# A nanobody against the exposed strands of Abyssibacter DOPA 4,5-dioxygenase

This site on DOPA 4,5-dioxygenase from Abyssibacter poses a mixed chemical problem. Its strands expose backbone groups that can accept and donate hydrogen bonds, while aromatic, aliphatic and charged side chains crowd around them. A binder has to cover the nonpolar surface without leaving buried polar groups unpartnered. All structures and outcomes here were computed, and none was tested by experiment.

Target sequence, possibly a single domain: MIVQAASHPAWFHLHIYFDAQTQATARQLRQQILMEDWPLAYVGTLIPHAIGPHPRPMFELHAASAHLDAVCARLEARRGPHSVLIHPVQADEYAAHTRDARWLGPALALRLDRL

Starting nanobody: QVQLQESGGGLVQAGGSLRLSCAASGNIDSIEEMGWYRQAPGKERELVASIIDDDLTRYADSVKGRFTISRDNAKNTVYLQMNSLKPEDTAVYYCAASDGVFNPYPGYKGDPNRYWGQGTQVTVSS

Backbone model:
């Protein structure tokens, strides 16, 4: 039996976390992303509180799989103190936020029971 | 929930002008971007112009210098002034609003917080 190619995620979400002390630098980073026209389908607004599985304030970016490496390289250079969660968009959200997730900077303890 | 109401479309001869309006109502406090997309028969929907907050604008290359987007925050309304119209501008024009910033990307089905108007037909005859 020949197993054909596994499906690959078409989309990734990236979450850039901040707190009250770093909200200004998160806003500045977001503005740089918008002004430099990064290869993203969506740049979310700053959410100034924990929401769902996210234990801290954050904003999110949506990237096509083809652009993910370029976006991650730019974030590694620019993120400063901000941790970044990178996860595939897929039906299994628990796996997306655990097994299949990547981090730039220190990983945070996600609220997985809120998925 | 956000509702968008478009007006101002119609039939115009090449070289003419139209002004589209889009009024937003509902839970609009979080809306960051408003703008206009268009879709011609057999083509994908494309960004025409958008305004983020009240001063950052984006335009498709094909409309720069001819179209102007503006926003009246007191009325929660955006306008698209379309000058020097060409037959290639013929399309259904859709107002869109979002609590973030979208870029057109084929196949993207992402943000449930993006809202669309019903569309208004613009037809430019030679």

Numbering runs sequentially along each chain, with no antibody scheme. At the start, the nanobody's CDR3 lay along the target's Ala41–Val43 strand and reached toward its Trp11, His62 and His67, while Glu32 of CDR1 formed a salt bridge with the target's Arg30. Each variant mutated the best nanobody so far, the working design, and was compared with it.

## CDR3 along the Ala41–Val43 strand

Ser98Glu, Val101Leu and Phe102Gly together ranked far worse, and the variant could not be placed reliably. Val101 had rested on the target's Leu34 and made a backbone hydrogen bond with its Val43. Phe102 had covered the target's Tyr42, which Ser98 only grazed. Losing the ring was a plausible cause, though the mutations could not be separated.

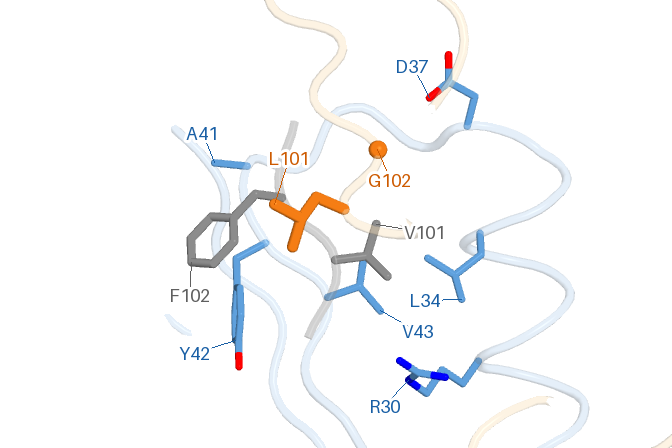
Val101Leu and Phe102Gly near the target's Leu34, Tyr42 and Val43, with old side chains gray, new ones orange and target residues blue. Only one of the repeated predictions is pictured each time, with dashes for its possible hydrogen bonds; the description keeps to bonds found in a majority of the models.

Phe102Tyr with Tyr105Arg left computed binding about level. Arg105 kept contact with the target's Trp11 and exchanged its Ala64 and His67 for Ala41. Tyr102 only brushed the strand, and the binder's Asn103 lost its hydrogen bond to the backbone of the target's Leu40. These shifts had little net effect, and neither mutation was kept.

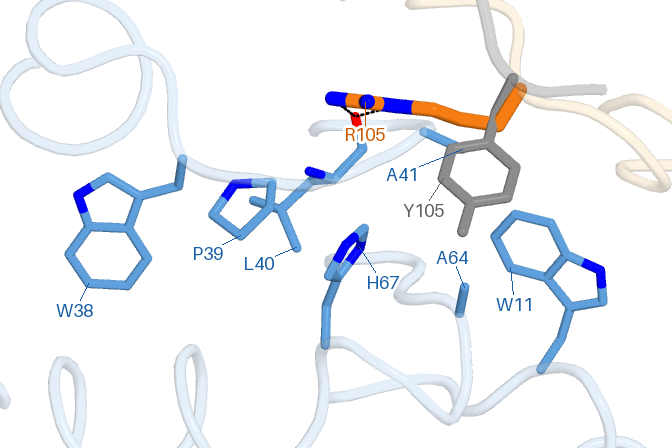
Tyr105Arg among the target's Trp11, Ala41, Ala64 and His67.

Phe102Tyr with Asn103Tyr gave a better predicted binder and became the working design. Tyr102 still covered the target's Tyr42. Tyr103 kept the backbone bond to the target's Ala41 and replaced the hydrogen bond to its Leu40 with packing against both residues. A broad ring may suit this nonpolar patch, although neither mutation was tried alone.

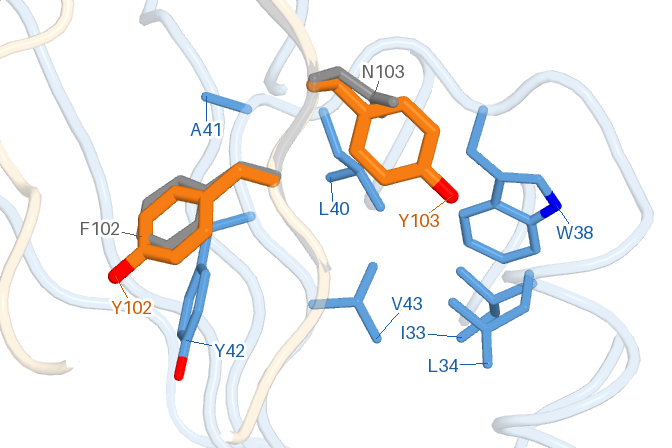
Asn103Tyr and Phe102Tyr beside the target's Leu40, Ala41 and Tyr42.

## The Arg30 side and the Trp11 patch

Computed binding fell sharply with Glu32Ser and Gly100His, and no dependable pose emerged. Serine could not supply Glu32's charge to the target's Arg30. Gly100 had skimmed that arginine and the target's Tyr42–Thr45 stretch, where a histidine may not fit.

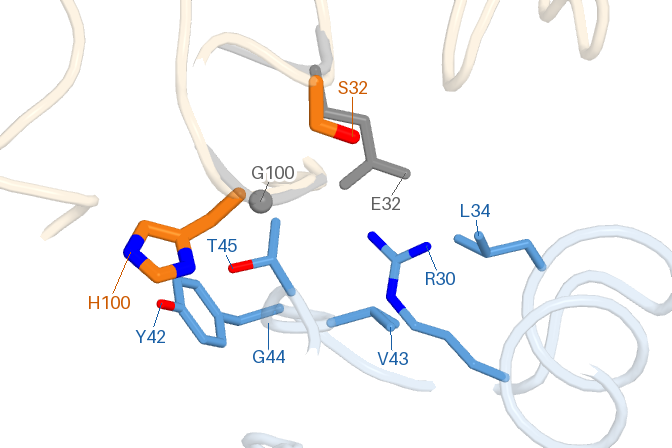
Gly100His and Glu32Ser near the target's Arg30, Tyr42 and Thr45.

Tyr105Phe with Gly107Pro ranked worse. Tyr105 had lain against the target's Trp11, Ala64 and His67 and hydrogen-bonded to that histidine, whereas Phe105 merely grazed its Leu40. Pro107 lost glycine's light touch on Trp11, and the binder's Tyr108 left the target's Tyr42. The spread of losses suggested a shifted loop, perhaps caused by proline's restricted backbone.

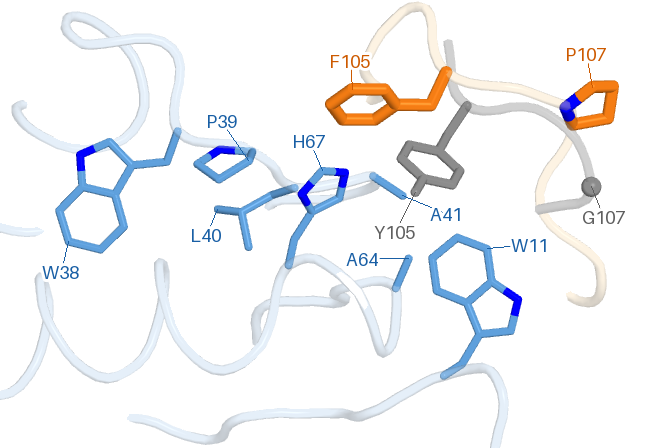
Tyr105Phe and Gly107Pro around the target's Trp11, Leu40 and His67.

## The CDR3 flanks and its tyrosines

Asp99Arg and Lys109Arg raised computed binding, and both were carried forward. In the working design, Asp99 had only brushed the target's Tyr42 and Thr45; Arg99 made a backbone hydrogen bond to Tyr42. Position 109 had no lasting target contact before or after. The new bond may have helped, but it did not show a need for arginine's charge.

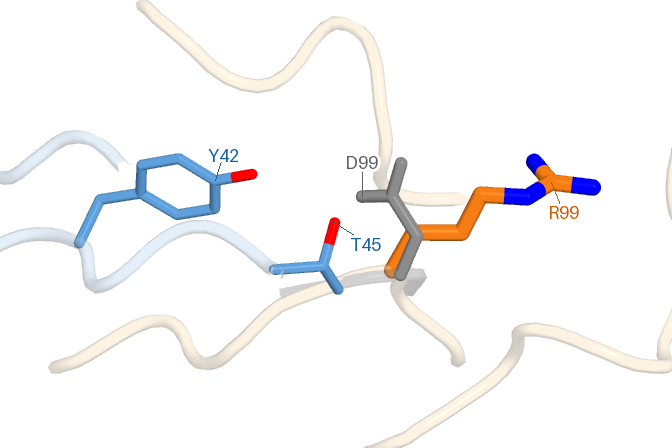
Asp99Arg beside the target's Tyr42 and Thr45.

With Tyr103Arg and Tyr108His the ranking hardly moved, so the working design stayed. Arg103 gave up the target's Leu40 but held its Ala41 and gained a salt bridge with its Asp37. His108 kept tyrosine's packing against the target's Trp11 and Ala41 and the hydrogen bond to its His62, while losing contact with Tyr42. The charge pair may have offset the reduced packing.

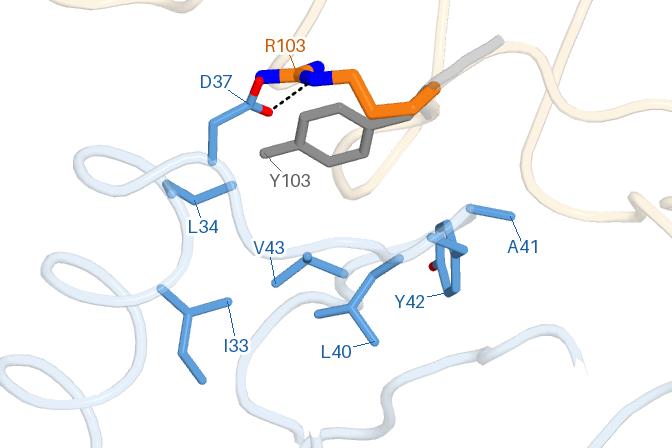
Tyr103Arg near the target's Asp37, Leu40 and Ala41.

Arg99Leu with Val101Ile was a far poorer predicted binder. Leu99 lost the backbone bond to the target's Tyr42. Ile101 retained valine's contacts with the target's Leu34 and Val43, and the binder's Glu32 even gained contact with the target's Thr45. These modest changes did not explain so large a drop.

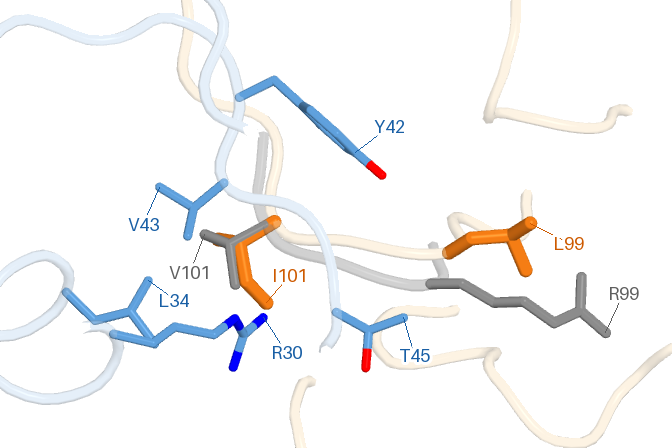
Val101Ile and Arg99Leu by the target's Leu34, Tyr42 and Val43.

Val101Ile, Tyr102Arg and Tyr105Phe ranked far worse and left the pose uncertain. They enlarged the residue on the target's Leu34, removed the ring on its Tyr42, and deleted the hydroxyl available to its His67. No single loss could be blamed.

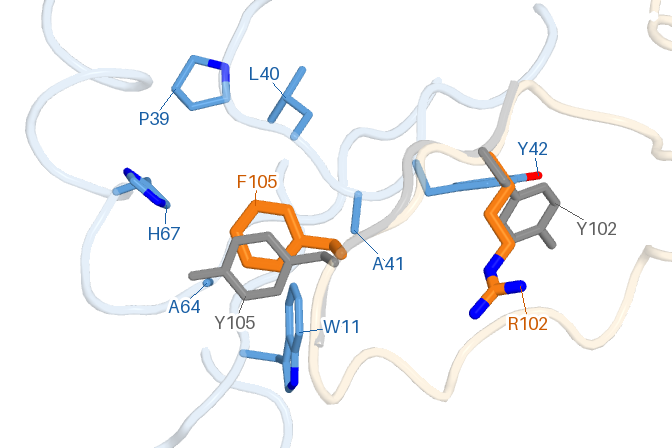
Tyr105Phe and Tyr102Arg near the target's Trp11, Tyr42 and His67.

Tyr105Glu with Gly110Pro made no appreciable difference to computed binding and was not adopted. Glu105 still touched the target's Trp11 and hydrogen-bonded to its His67, trading Ala64 for Ala41. Position 110 stayed clear of the target. A ring at 105 therefore seemed dispensable.

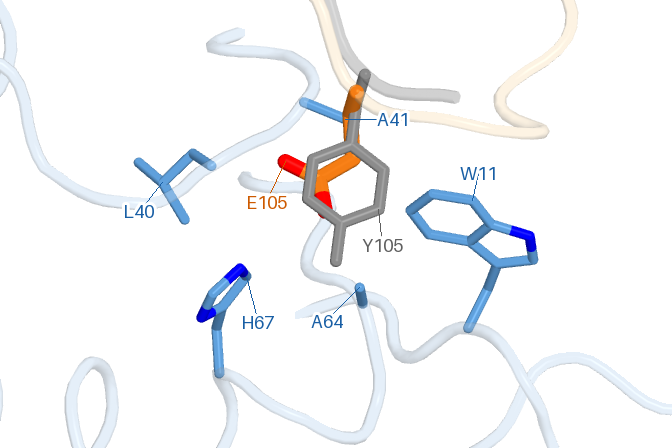
Tyr105Glu among the target's Trp11, Ala41 and His67.

Computed binding dropped steeply with Tyr102Ile and Tyr108Ile. Ile102 still met the target's Tyr42. Tyr108 had spanned the target's Trp11, Ala41, Tyr42 and His62, but Ile108 reached only Trp11 and could not hydrogen-bond to His62. This pointed toward position 108, where nonpolar bulk alone appeared insufficient.

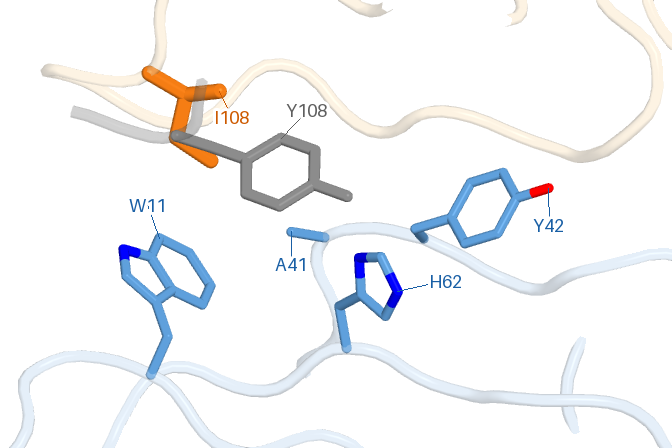
Tyr108Ile facing the target's Trp11, Ala41, Tyr42 and His62.

Gly100Tyr with Tyr103Val ranked far worse, with no trustworthy placement. Valine offered less surface to the target's Leu40 and Ala41 than tyrosine had. A large ring also replaced the glycine lying close to the target's strand, again suggesting crowding at 100.

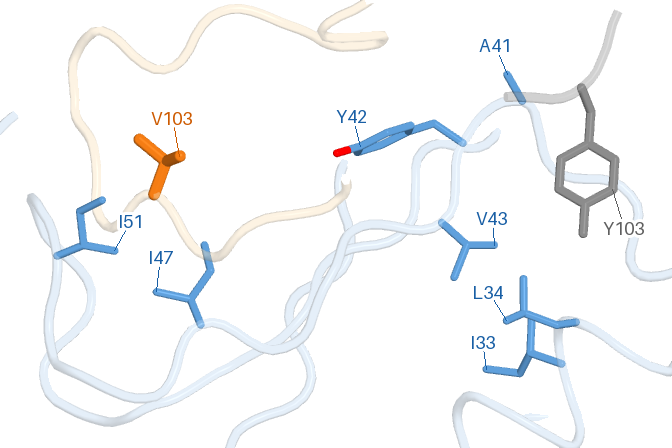
Tyr103Val near the target's Leu34, Ala41 and Tyr42, with the variant laid onto the earlier design's pose.

## The Leu34 helix and the His62 strand

Leu56Met with Tyr105Asp ranked about the same and was set aside. In CDR2, Met56 extended leucine's contact with the target's Leu34 to its Met35. Asp105 kept only the target's Trp11 and lost the bond to its His67. Either that bond mattered little or the methionine compensated.

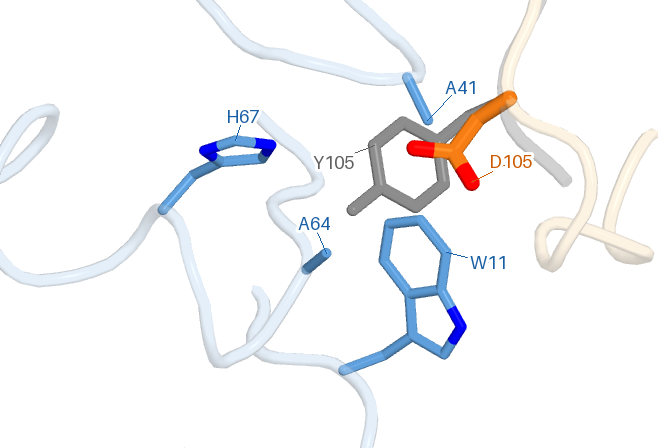
Tyr105Asp near the target's Trp11, Ala64 and His67.

Tyr103Leu and Tyr108Gln yielded a much poorer predicted binder. Leu103 preserved tyrosine's contacts with the target's Leu40 and Ala41. Gln108 stayed on the target's Trp11 but left Ala41, Tyr42 and His62, hydrogen-bonding to the target's His13 instead. As with isoleucine, the visible losses were at 108, suggesting that a flat ring fitted there better.

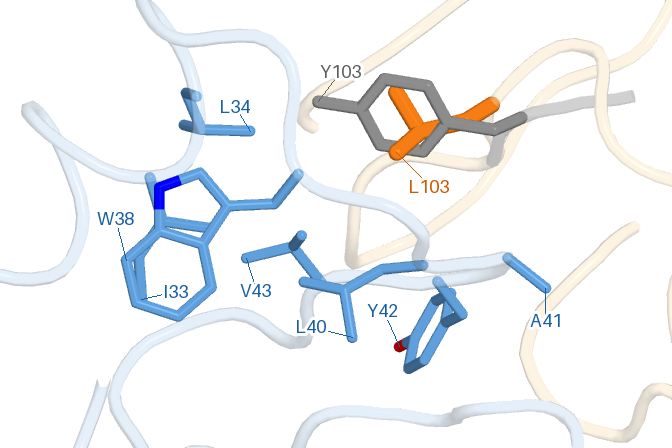
Tyr103Leu beside the target's Leu40 and Ala41.

Arg58Lys, Val101Tyr and Tyr108Thr sent computed binding far down, and the pose became unreliable. The binder's Arg58 had had no steady partner. Threonine was probably too short to span the target's Trp11 and His62, and tyrosine may have been too large for valine's place against its Leu34.

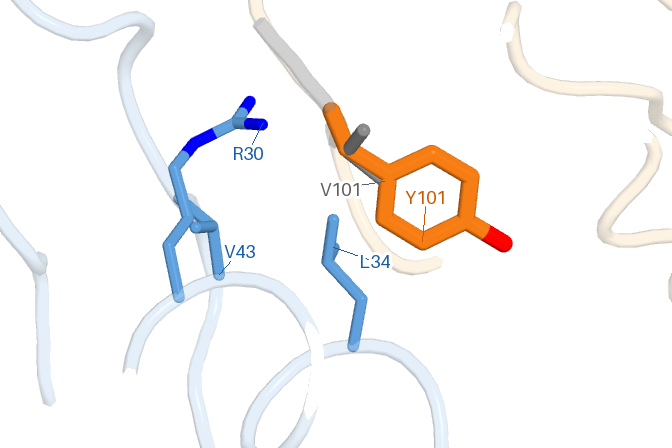
Val101Tyr near the target's Arg30, Leu34 and Val43.

Val101Tyr with Gly110Pro also ranked far worse, without a credible pose. Gly110 had made no lasting contact, and proline there had been tolerated alongside Tyr105Glu. Tyr101 was thus the likelier cause, perhaps because its bulk disturbed the backbone pairing with the target's Val43.

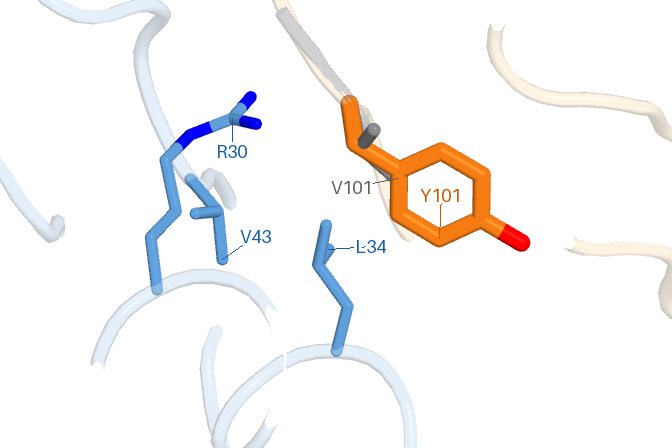
Val101Tyr shown with the target's Arg30, Leu34 and Val43.

## Around the edge of the interface

Glu33Leu, Asp53Gly and Pro112Gly ranked better, and all were kept. None of these positions held steady contact with the target before or after, but the binder's Arg58 gained a salt bridge with the target's Asp37. Removing nearby negative charges or loosening the loops may have freed that arginine; the contacts did not reveal which mutation mattered.

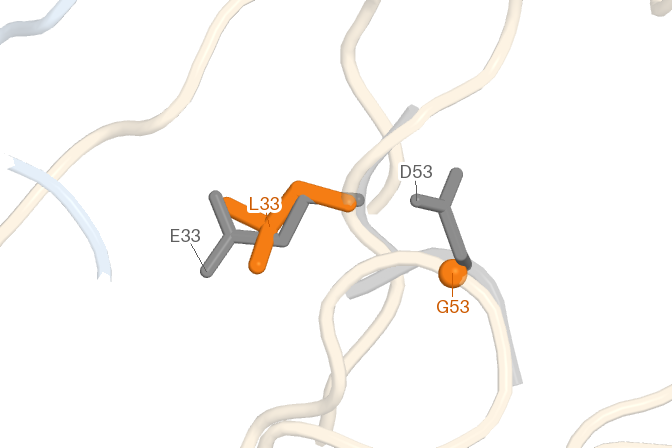
Glu33Leu and Asp53Gly, with no target residue close enough to be drawn.

## What the site favors

That variant was the best overall, ranking far above the start with a confidently predicted interface. It carried Glu33Leu, Asp53Gly, Asp99Arg, Phe102Tyr, Asn103Tyr, Lys109Arg and Pro112Gly.

Final nanobody: QVQLQESGGGLVQAGGSLRLSCAASGNIDSIELMGWYRQAPGKERELVASIIGDDLTRYADSVKGRFTISRDNAKNTVYLQMNSLKPEDTAVYYCAASRGVYYPYPGYRGDGNRYWGQGTQVTVSS

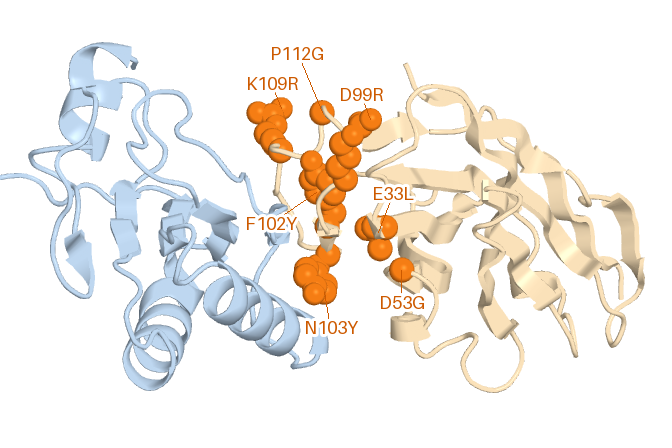
The whole final complex, with the target pale blue, the binder pale orange and side chains that differ from the start as orange spheres.

The predictions favor a CDR3 whose backbone pairs with the target's Val43 and Ala41 through positions 101 and 103. They favor a compact valine at 101 against the target's Leu34, an aromatic ring at 102 over its Tyr42, and tyrosine at 103 across its Leu40 and Ala41, with arginine a possible alternative there. At 108 they favor a hydrogen-bonding ring, tyrosine or possibly histidine, that spans the target's Trp11 and His62. Position 105 was more permissive: tyrosine made the broadest contact, but variants with arginine, glutamate or aspartate held their rank.

Around this core, the modelled interface paired the binder's Glu32 with the target's Arg30, its Arg58 with the target's Asp37, and its Leu56 with the target's Leu34 and Met35. The predictions argue against bulk at 100 or 101, against losing the rings at 102 and 108, and more tentatively against leucine at 99, phenylalanine at 105 or proline at 107. All of these warnings came from combined mutations, so each remains an inference.